User: A loop phenylalanine, surrounded by side chains from two binder helices, marks this site on a bacterial OmpR/PhoB-type domain-containing protein.

Target: MSQLVTRQGKKITLKPREYELLEYLMRHAGQVVTRTMLLEDVWDFHFDPQTSVVESHISRLRSKIDRGFPVELLATIRGAGYRLGGD

Starting 91-residue minibinder: NPPSNLTEEEQKALVKKVMAFMLRTFAETKEALKLHPPSMFEPLLKAIEFWSNKAIGYLQEKGVSAELVEEVRKELQRQFNKLKELVKELQ

In silico complex, binder last:
Amino acid sequence: MSQLVTRQGKKITLKPREYELLEYLMRHAGQVVTRTMLLEDVWDFHFDPQTSVVESHISRLRSKIDRGFPVELLATIRGAGYRLGGD
Amino acid sequence: NPPSNLTEEEQKALVKKVMAFMLRTFAETKEALKLHPPSMFEPLLKAIEFWSNKAIGYLQEKGVSAELVEEVRKELQRQFNKLKELVKELQ
């Protein structure tokens, strides 16, 4: 079931896993989280060496929460992971 | 002698995929250690150790030979030791 969030008064509809991903990133706001932290804590993941589920969801989430806004909230920290907010 | 439905070539291919996943995970953890306060070092080391154990278990569950599993275990241990040395340097 989709969830509704708001950024600067704009309503954004997120799919269930996109919402869970955002909520996790908000709990760690300003801190870098790694791909495997996300796999473990958001997906409760059974091992699949070829998964791209994190990258796919980050891409979709970024397009939904940062599109049309001058400030990017969801950053990729090259080689390490992802960060919401900060700096 | 656990049963295996995988040919030797399929086992080697699976090992390569698992190692690629784990080497990327080690690289990401190495960079994350540099970006976090020392209070996060033990949690990050425990997380990568946990993922290393998951990788080994996955290969065993798929019926990969004990010889190939041991080769992977040795390489994962080498990578983990490098991370432990980095943690010493950062402290």
């Amino acid at each position: 079931m989709s969830q509704l969030v708001t950024r600067q008064g704009k309503k954004i509809t997120l799919k269930p896993r996109e919402y869970e991903l955002l909520e996790y990133l908000m709990r760690h706001a300003g801190q870098v989280v790694t791909r495997t932290m996300l796999l473990e804590d958001v997906w409760d993941f059974h091992f699949d060496p070829q998964t791209s589920v994190v990258e796919s969801h980050i891409s979709r989430l970024r397009s939904k929460i940062d599109r049309g806004f001058p400030v990017e909230l969801l950053a990729t920290i090259r080689g390490a992971g992802y960060r919401l907010g900060g700096d | 002698n656990p049963p295996s439905n995988l040919t030797e070539e399929e086992q080697k291919a699976l090992v390569k995929k698992v190692m690629a996943f784990m080497l990327r995970t080690f690289a990401e953890t190495k960079e994350a250690l540099k970006l976090h306060p020392p209070s996060m070092f033990e949690p990050l080391l425990k997380a990568i150790e946990f993922w290393s154990n998951k990788a080994i278990g996955y290969l065993q569950e798929k019926g990969v030979s004990a010889e190939l599993v041991e080769e992977v275990r040795k390489e994962l241990q080498r990578q983990f030791n490098k991370l432990k040395e980095l943690v010493k340097e950062l402290q």

How are variants judged?

Model: Each is compared with the parent, the best binder so far. All structures and binding effects here are predicted, not measured.

User: What do Ala32→Leu, Trp51→Tyr and Lys54→Tyr do to the binder?

Model: Ala32, in helix 1, grazes target Thr34 and Ala80. In helix 2, Trp51 lies against target Thr36, Leu39, Glu40, Phe45 and Phe47, while Lys54 hydrogen-bonds to target Phe45's backbone. The variant scores far below the parent. No reliable pose emerges to show why.

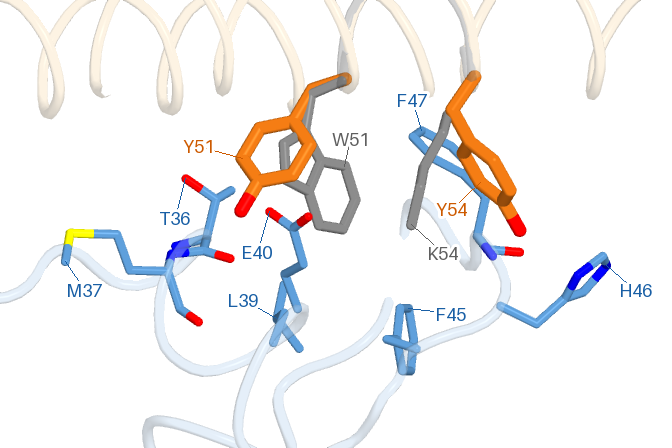
Trp51→Tyr and Lys54→Tyr overlaid on the parent's pose near target Phe45 and Phe47, with old side chains gray, new ones orange and target residues blue. Only one of the repeated predictions is pictured each time, with dashes for its possible hydrogen bonds; a bond that most other predictions lack is treated as absent in the text.

User: And Lys54→Glu with Tyr58→Gln?

Model: Lys54 makes that backbone bond, and Tyr58 rests on target Phe47 and Pro49. Predicted binding is greatly reduced, and the binder's placement becomes uncertain. Glutamate may repel nearby target acids, while glutamine offers less hydrophobic surface.

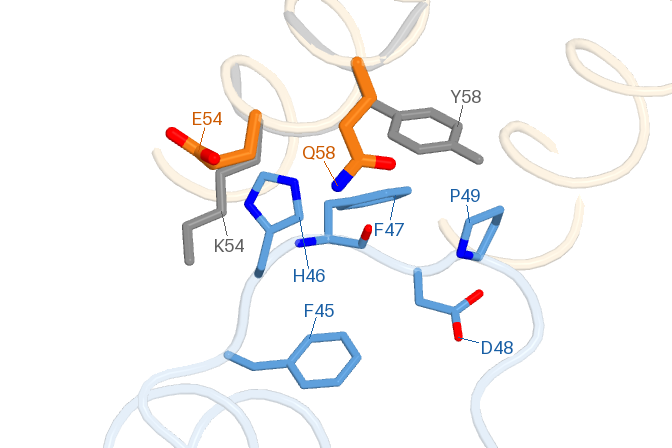
Tyr58→Gln and Lys54→Glu overlaid on the parent's pose near target Phe45, Phe47 and Pro49.

User: What about Arg24→Pro, Leu35→Lys and Ala55→Val?

Model: Arg24 touches target Arg35 and pairs with target Glu55, Leu35 meets target Val32, and Ala55 meets target Phe47. The set is expected to hurt badly. There is no dependable pose, though proline plausibly disrupts helix 1.

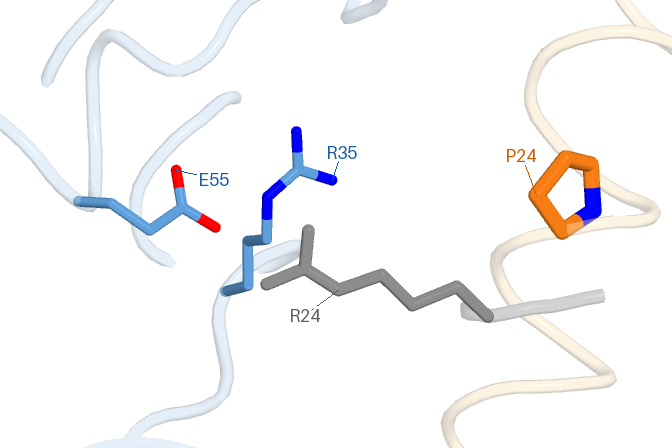
Arg24→Pro beside target Arg35 and Glu55.

User: Glu28→Tyr, Phe50→His and Lys54→Leu?

Model: Glu28 forms a salt bridge with target Arg35, Phe50 leans on target Glu40, and Lys54 holds the target backbone. The modelled interface deteriorates severely, leaving no trustworthy pose. Removing two polar links may be responsible.

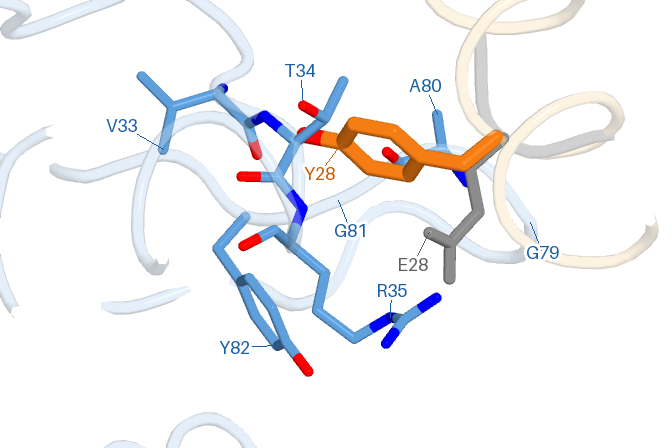
Glu28→Tyr overlaid on the parent's pose near target Arg35 and Ala80.

User: How about Phe50→Ile with Trp51→Met?

Model: Phe50 touches target Glu40, and Trp51 covers the patch around target Leu39, Phe45 and Phe47. Predicted binding is greatly improved, and this becomes the parent. Both positions keep their partners, while binder Phe21 gains target Phe45 and binder Met22 and Lys54 reach target Phe47. Flexible methionine may let the helices settle closer, though isoleucine could contribute.

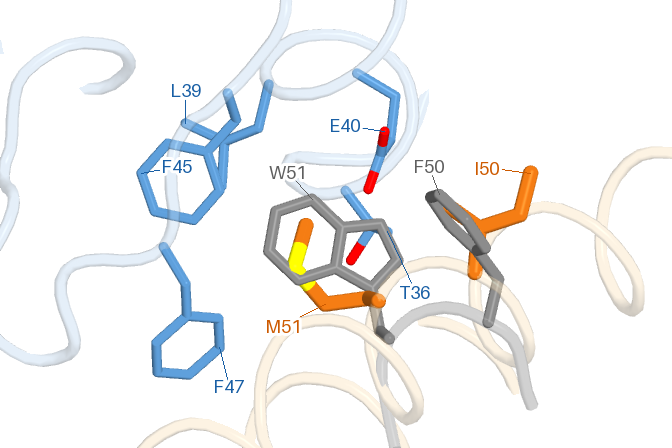
Trp51→Met and Phe50→Ile against target Leu39, Glu40, Phe45 and Phe47.

User: Tyr58→Phe and Glu61→Tyr?

Model: Tyr58 sits on target Phe47 and Pro49, while Glu61 has no lasting contact. Predicted binding is essentially unchanged, so the parent stays. Phe58 keeps both partners and Tyr61 finds none, suggesting that Tyr58's hydroxyl is dispensable.

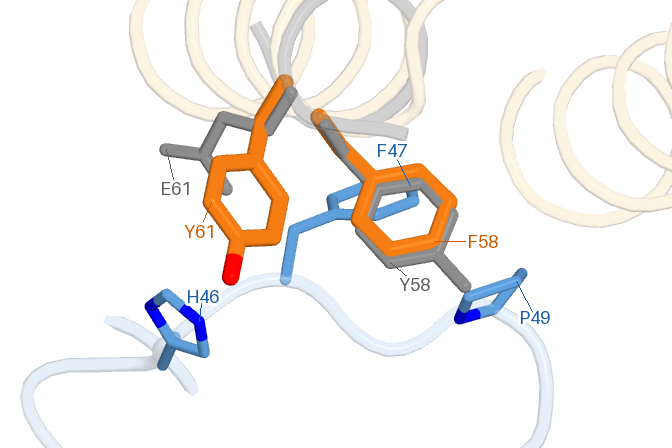
Tyr58→Phe and Glu61→Tyr with target His46, Phe47 and Pro49.

User: Phe21→Ile with Glu31→Asp?

Model: In helix 1, Phe21 nestles among target Arg35, Leu39, Phe45, Phe47 and Pro49, and Glu31 touches target Gly79 and Ala80. This variant scores far below the parent, without a reliable pose. Isoleucine may fill the ring's space poorly, but its effect is not isolated.

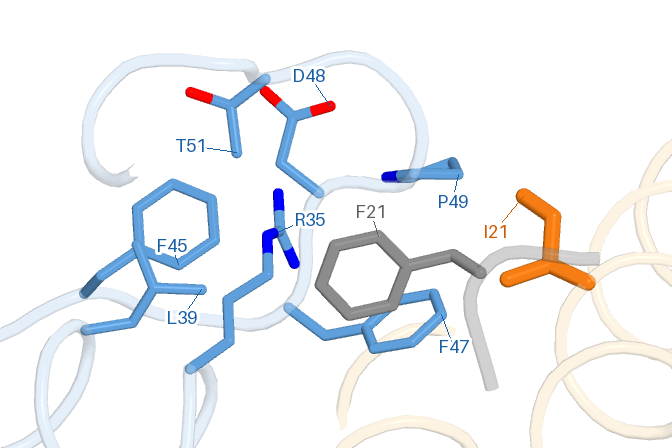
Phe21→Ile among target Phe45, Phe47 and Pro49.

User: What happens with Thr25→His and Ile50→Lys?

Model: Thr25 hydrogen-bonds to target Arg35 and touches target Thr36, while Ile50 meets target Glu40. The modelled interface improves, and both replacements carry forward. His25 now lies against Arg35 and hydrogen-bonds to Thr36, and Lys50 still touches Glu40. A polar ring may suit this spot by combining packing with bonding, although either replacement could supply the gain.

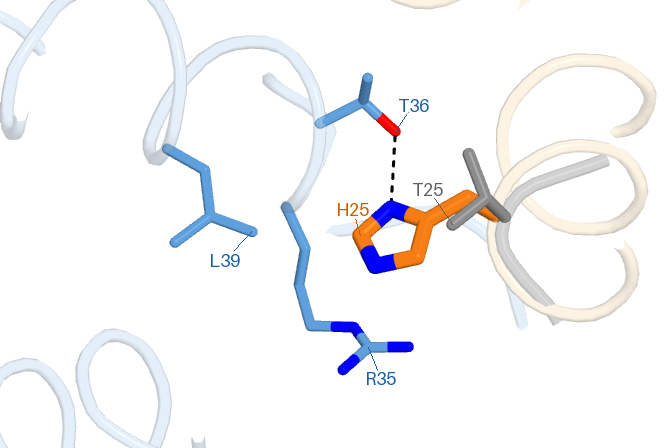
Thr25→His beside target Arg35, Thr36 and Leu39.

User: His25→Glu and Lys54→Ser?

Model: His25 has those two contacts. Lys54 now forms salt bridges with target Glu40 and Asp44, besides its backbone bond. Predicted binding is sharply reduced. Ser54 retains only target Phe47, and Glu25 pairs with target Arg35 while binder Glu28 loses that bridge. Serine is probably too short to replace lysine's polar links.

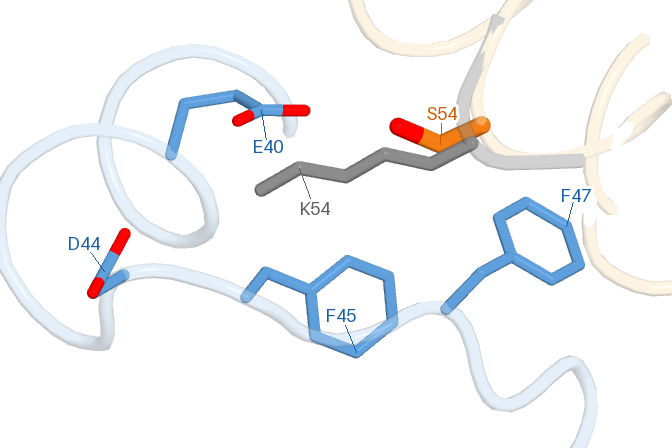
Lys54→Ser near target Glu40, Asp44, Phe45 and Phe47.

User: Arg24→Asp, His25→Glu and Met51→Ser?

Model: Arg24 sits near the like-charged target Arg35, His25 touches that arginine, and Met51 fills the hydrophobic patch. Together these are expected to hurt greatly. Asp24 has no stable partner, Glu25 again takes over Glu28's salt bridge, and Ser51 hardly reaches the target. Lost hydrophobic packing likely contributes.

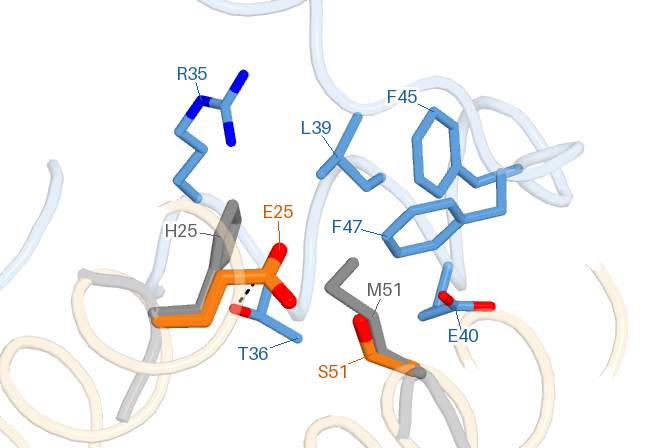
Met51→Ser and His25→Glu near target Arg35, Thr36, Leu39 and Phe47.

User: How do Phe21→Tyr, Glu28→Asp and Lys50→Gln fare?

Model: Phe21 contacts the target's Phe47 loop, including Thr51, Glu28 pairs with target Arg35, and Lys50 touches target Glu40. The modelled interface deteriorates markedly. Tyr21 loses Thr51 and Asp28 loses the salt bridge, although Gln50 hydrogen-bonds to Glu40. Aspartate may lack the necessary reach.

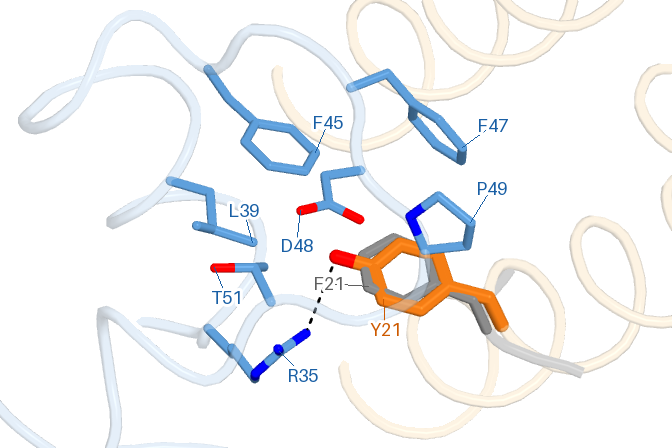
Phe21→Tyr among target Phe45, Phe47, Pro49 and Thr51.

User: Glu31→Phe with Lys54→Val?

Model: Glu31 rests on target Gly79 and Ala80, and Lys54 links target Glu40, Asp44 and Phe45. The pair scores far below the parent. Phe31 keeps the same neighbours, but Val54 touches only target Phe47, again pointing to lysine's polar links as a likely loss.

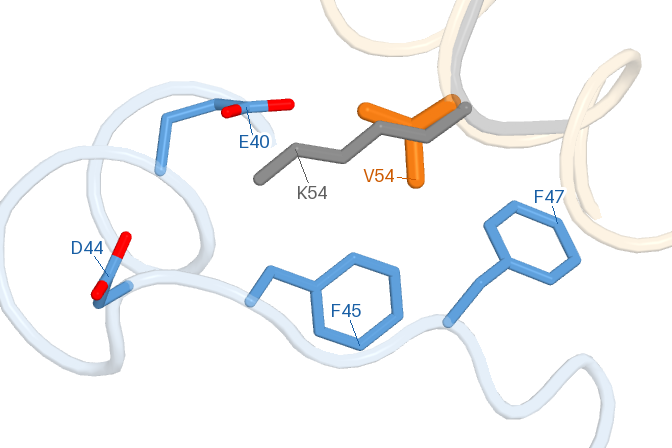
Lys54→Val near target Glu40, Asp44, Phe45 and Phe47.

User: Arg24→Ala, Met40→Arg and Tyr58→Leu?

Model: Arg24 is near target Arg35, Met40 touches target Gln31 and Met37, and Tyr58 covers target Phe47 and Pro49. The variant scores about level with the parent, which stays. Arg40 keeps only Gln31 and Leu58 only Phe47. Relieved charge repulsion and added contacts from binder Glu28 may offset those losses.

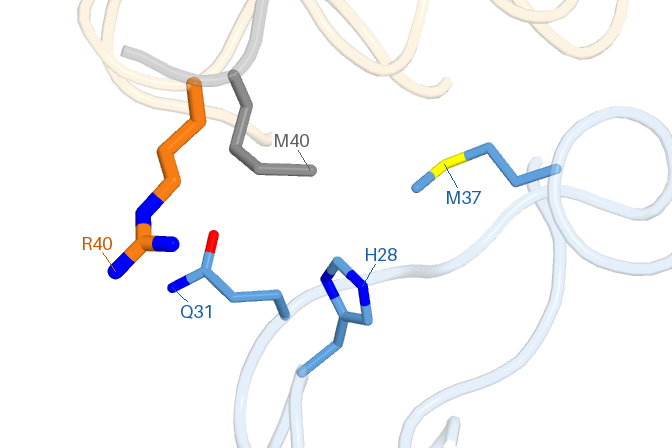
Met40→Arg near target His28, Gln31 and Met37.

User: What about Glu31→Gln, His36→Ser and Leu44→Tyr?

Model: Glu31 meets target Gly79 and Ala80, the loop residue His36 hydrogen-bonds to target Val32's backbone, and Leu44 in helix 2 touches target Met37. The set is expected to help and becomes the parent. Binder Gln31 keeps its neighbours and Ser36 only brushes Val32. Tyr44 takes over the backbone bond and spreads across target Val32, Thr34 and Met37, a plausible but unisolated source of the gain.

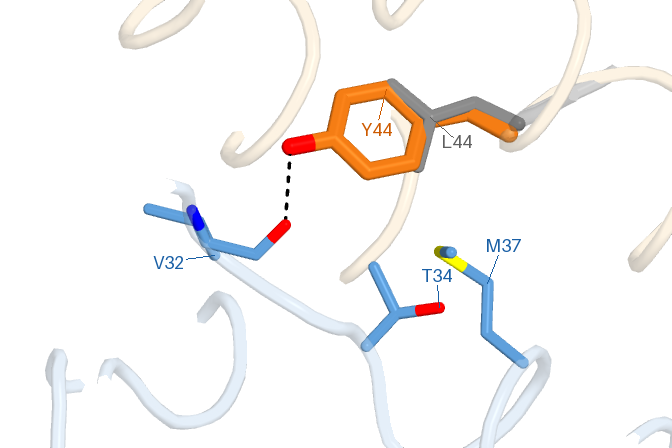
Leu44→Tyr against target Val32, Thr34 and Met37.

User: Ala32→Trp and Tyr44→Ile?

Model: Ala32 skims target Val32, Thr34 and Ala80, beside the surface Tyr44 covers. Predicted binding is greatly reduced. Ile44 keeps only target Met37, yet Trp32 picks up tyrosine's contacts, backbone bond included, so the contacts do not explain the drop.

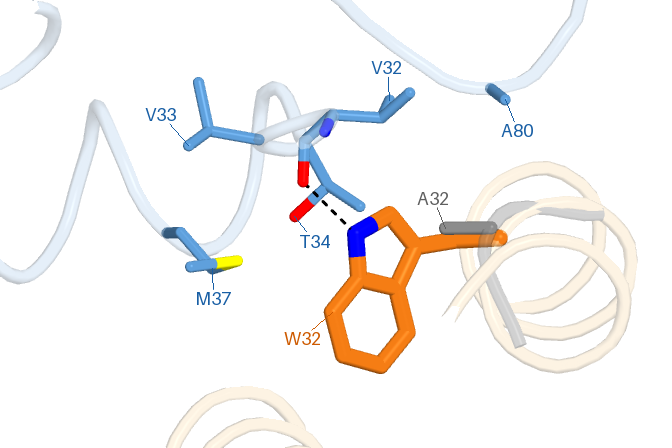
Ala32→Trp beside target Val32, Thr34 and Met37.

User: Arg24→Met, Ala32→Ser and Ala47→Arg?

Model: Arg24 neighbours target Arg35, Ala32 makes glancing contact, and Ala47 touches target Thr36 and Met37. Predicted binding is about the same, and the parent stays. Met24 rests on Arg35, Ser32 bonds to target Ala80's backbone, and Arg47 pairs with target Asp41. Binder Lys54 loses its bridge to target Asp44, perhaps cancelling these gains.

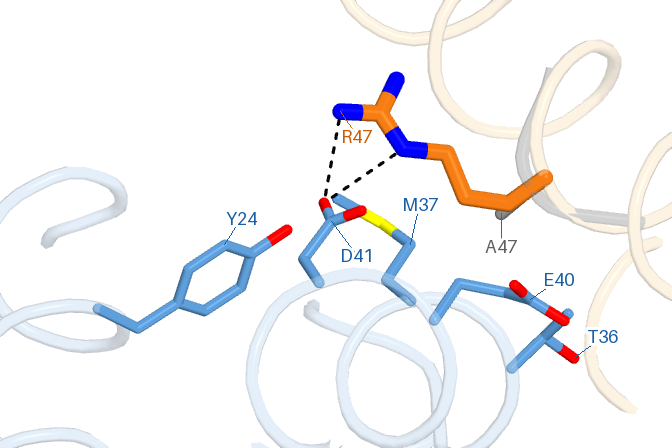
Ala47→Arg near target Met37, Glu40 and Asp41.

User: Which design is best overall?

Model: The one carrying Thr25→His, Glu31→Gln, His36→Ser, Leu44→Tyr, Phe50→Lys and Trp51→Met. It scores far above the start, with a confidently predicted interface.

Its sequence: NPPSNLTEEEQKALVKKVMAFMLRHFAETKQALKLSPPSMFEPYLKAIEKMSNKAIGYLQEKGVSAELVEEVRKELQRQFNKLKELVKELQ

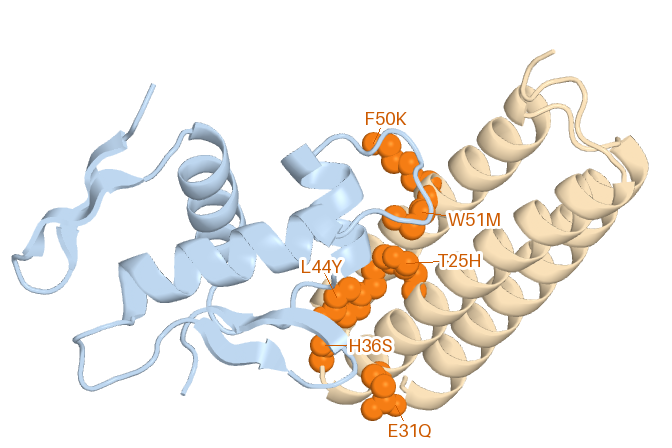
The final complex, with the target pale blue, the binder pale orange and side chains that differ from the start as orange spheres.

User: What does this target want from a binder?

Model: The predictions favor hydrophobic packing around target Phe45, Phe47 and Pro49, supplied by binder Phe21, flexible Met51 and a more tolerant position 58. They favor long charged side chains alongside: Glu28 facing target Arg35, and Lys54 facing target Glu40 and Asp44. Rings that also hydrogen-bond appear to suit position 25, at target Thr36, and position 44, at target Val32.

Because replacements come in groups, single-position lessons remain inferences. Still, the predictions argue against removing Lys54, altering Phe21, shortening Glu28, shrinking Met51 to serine, making position 25 acidic, trading Tyr44 for bulk at position 32, or putting proline in helix 1.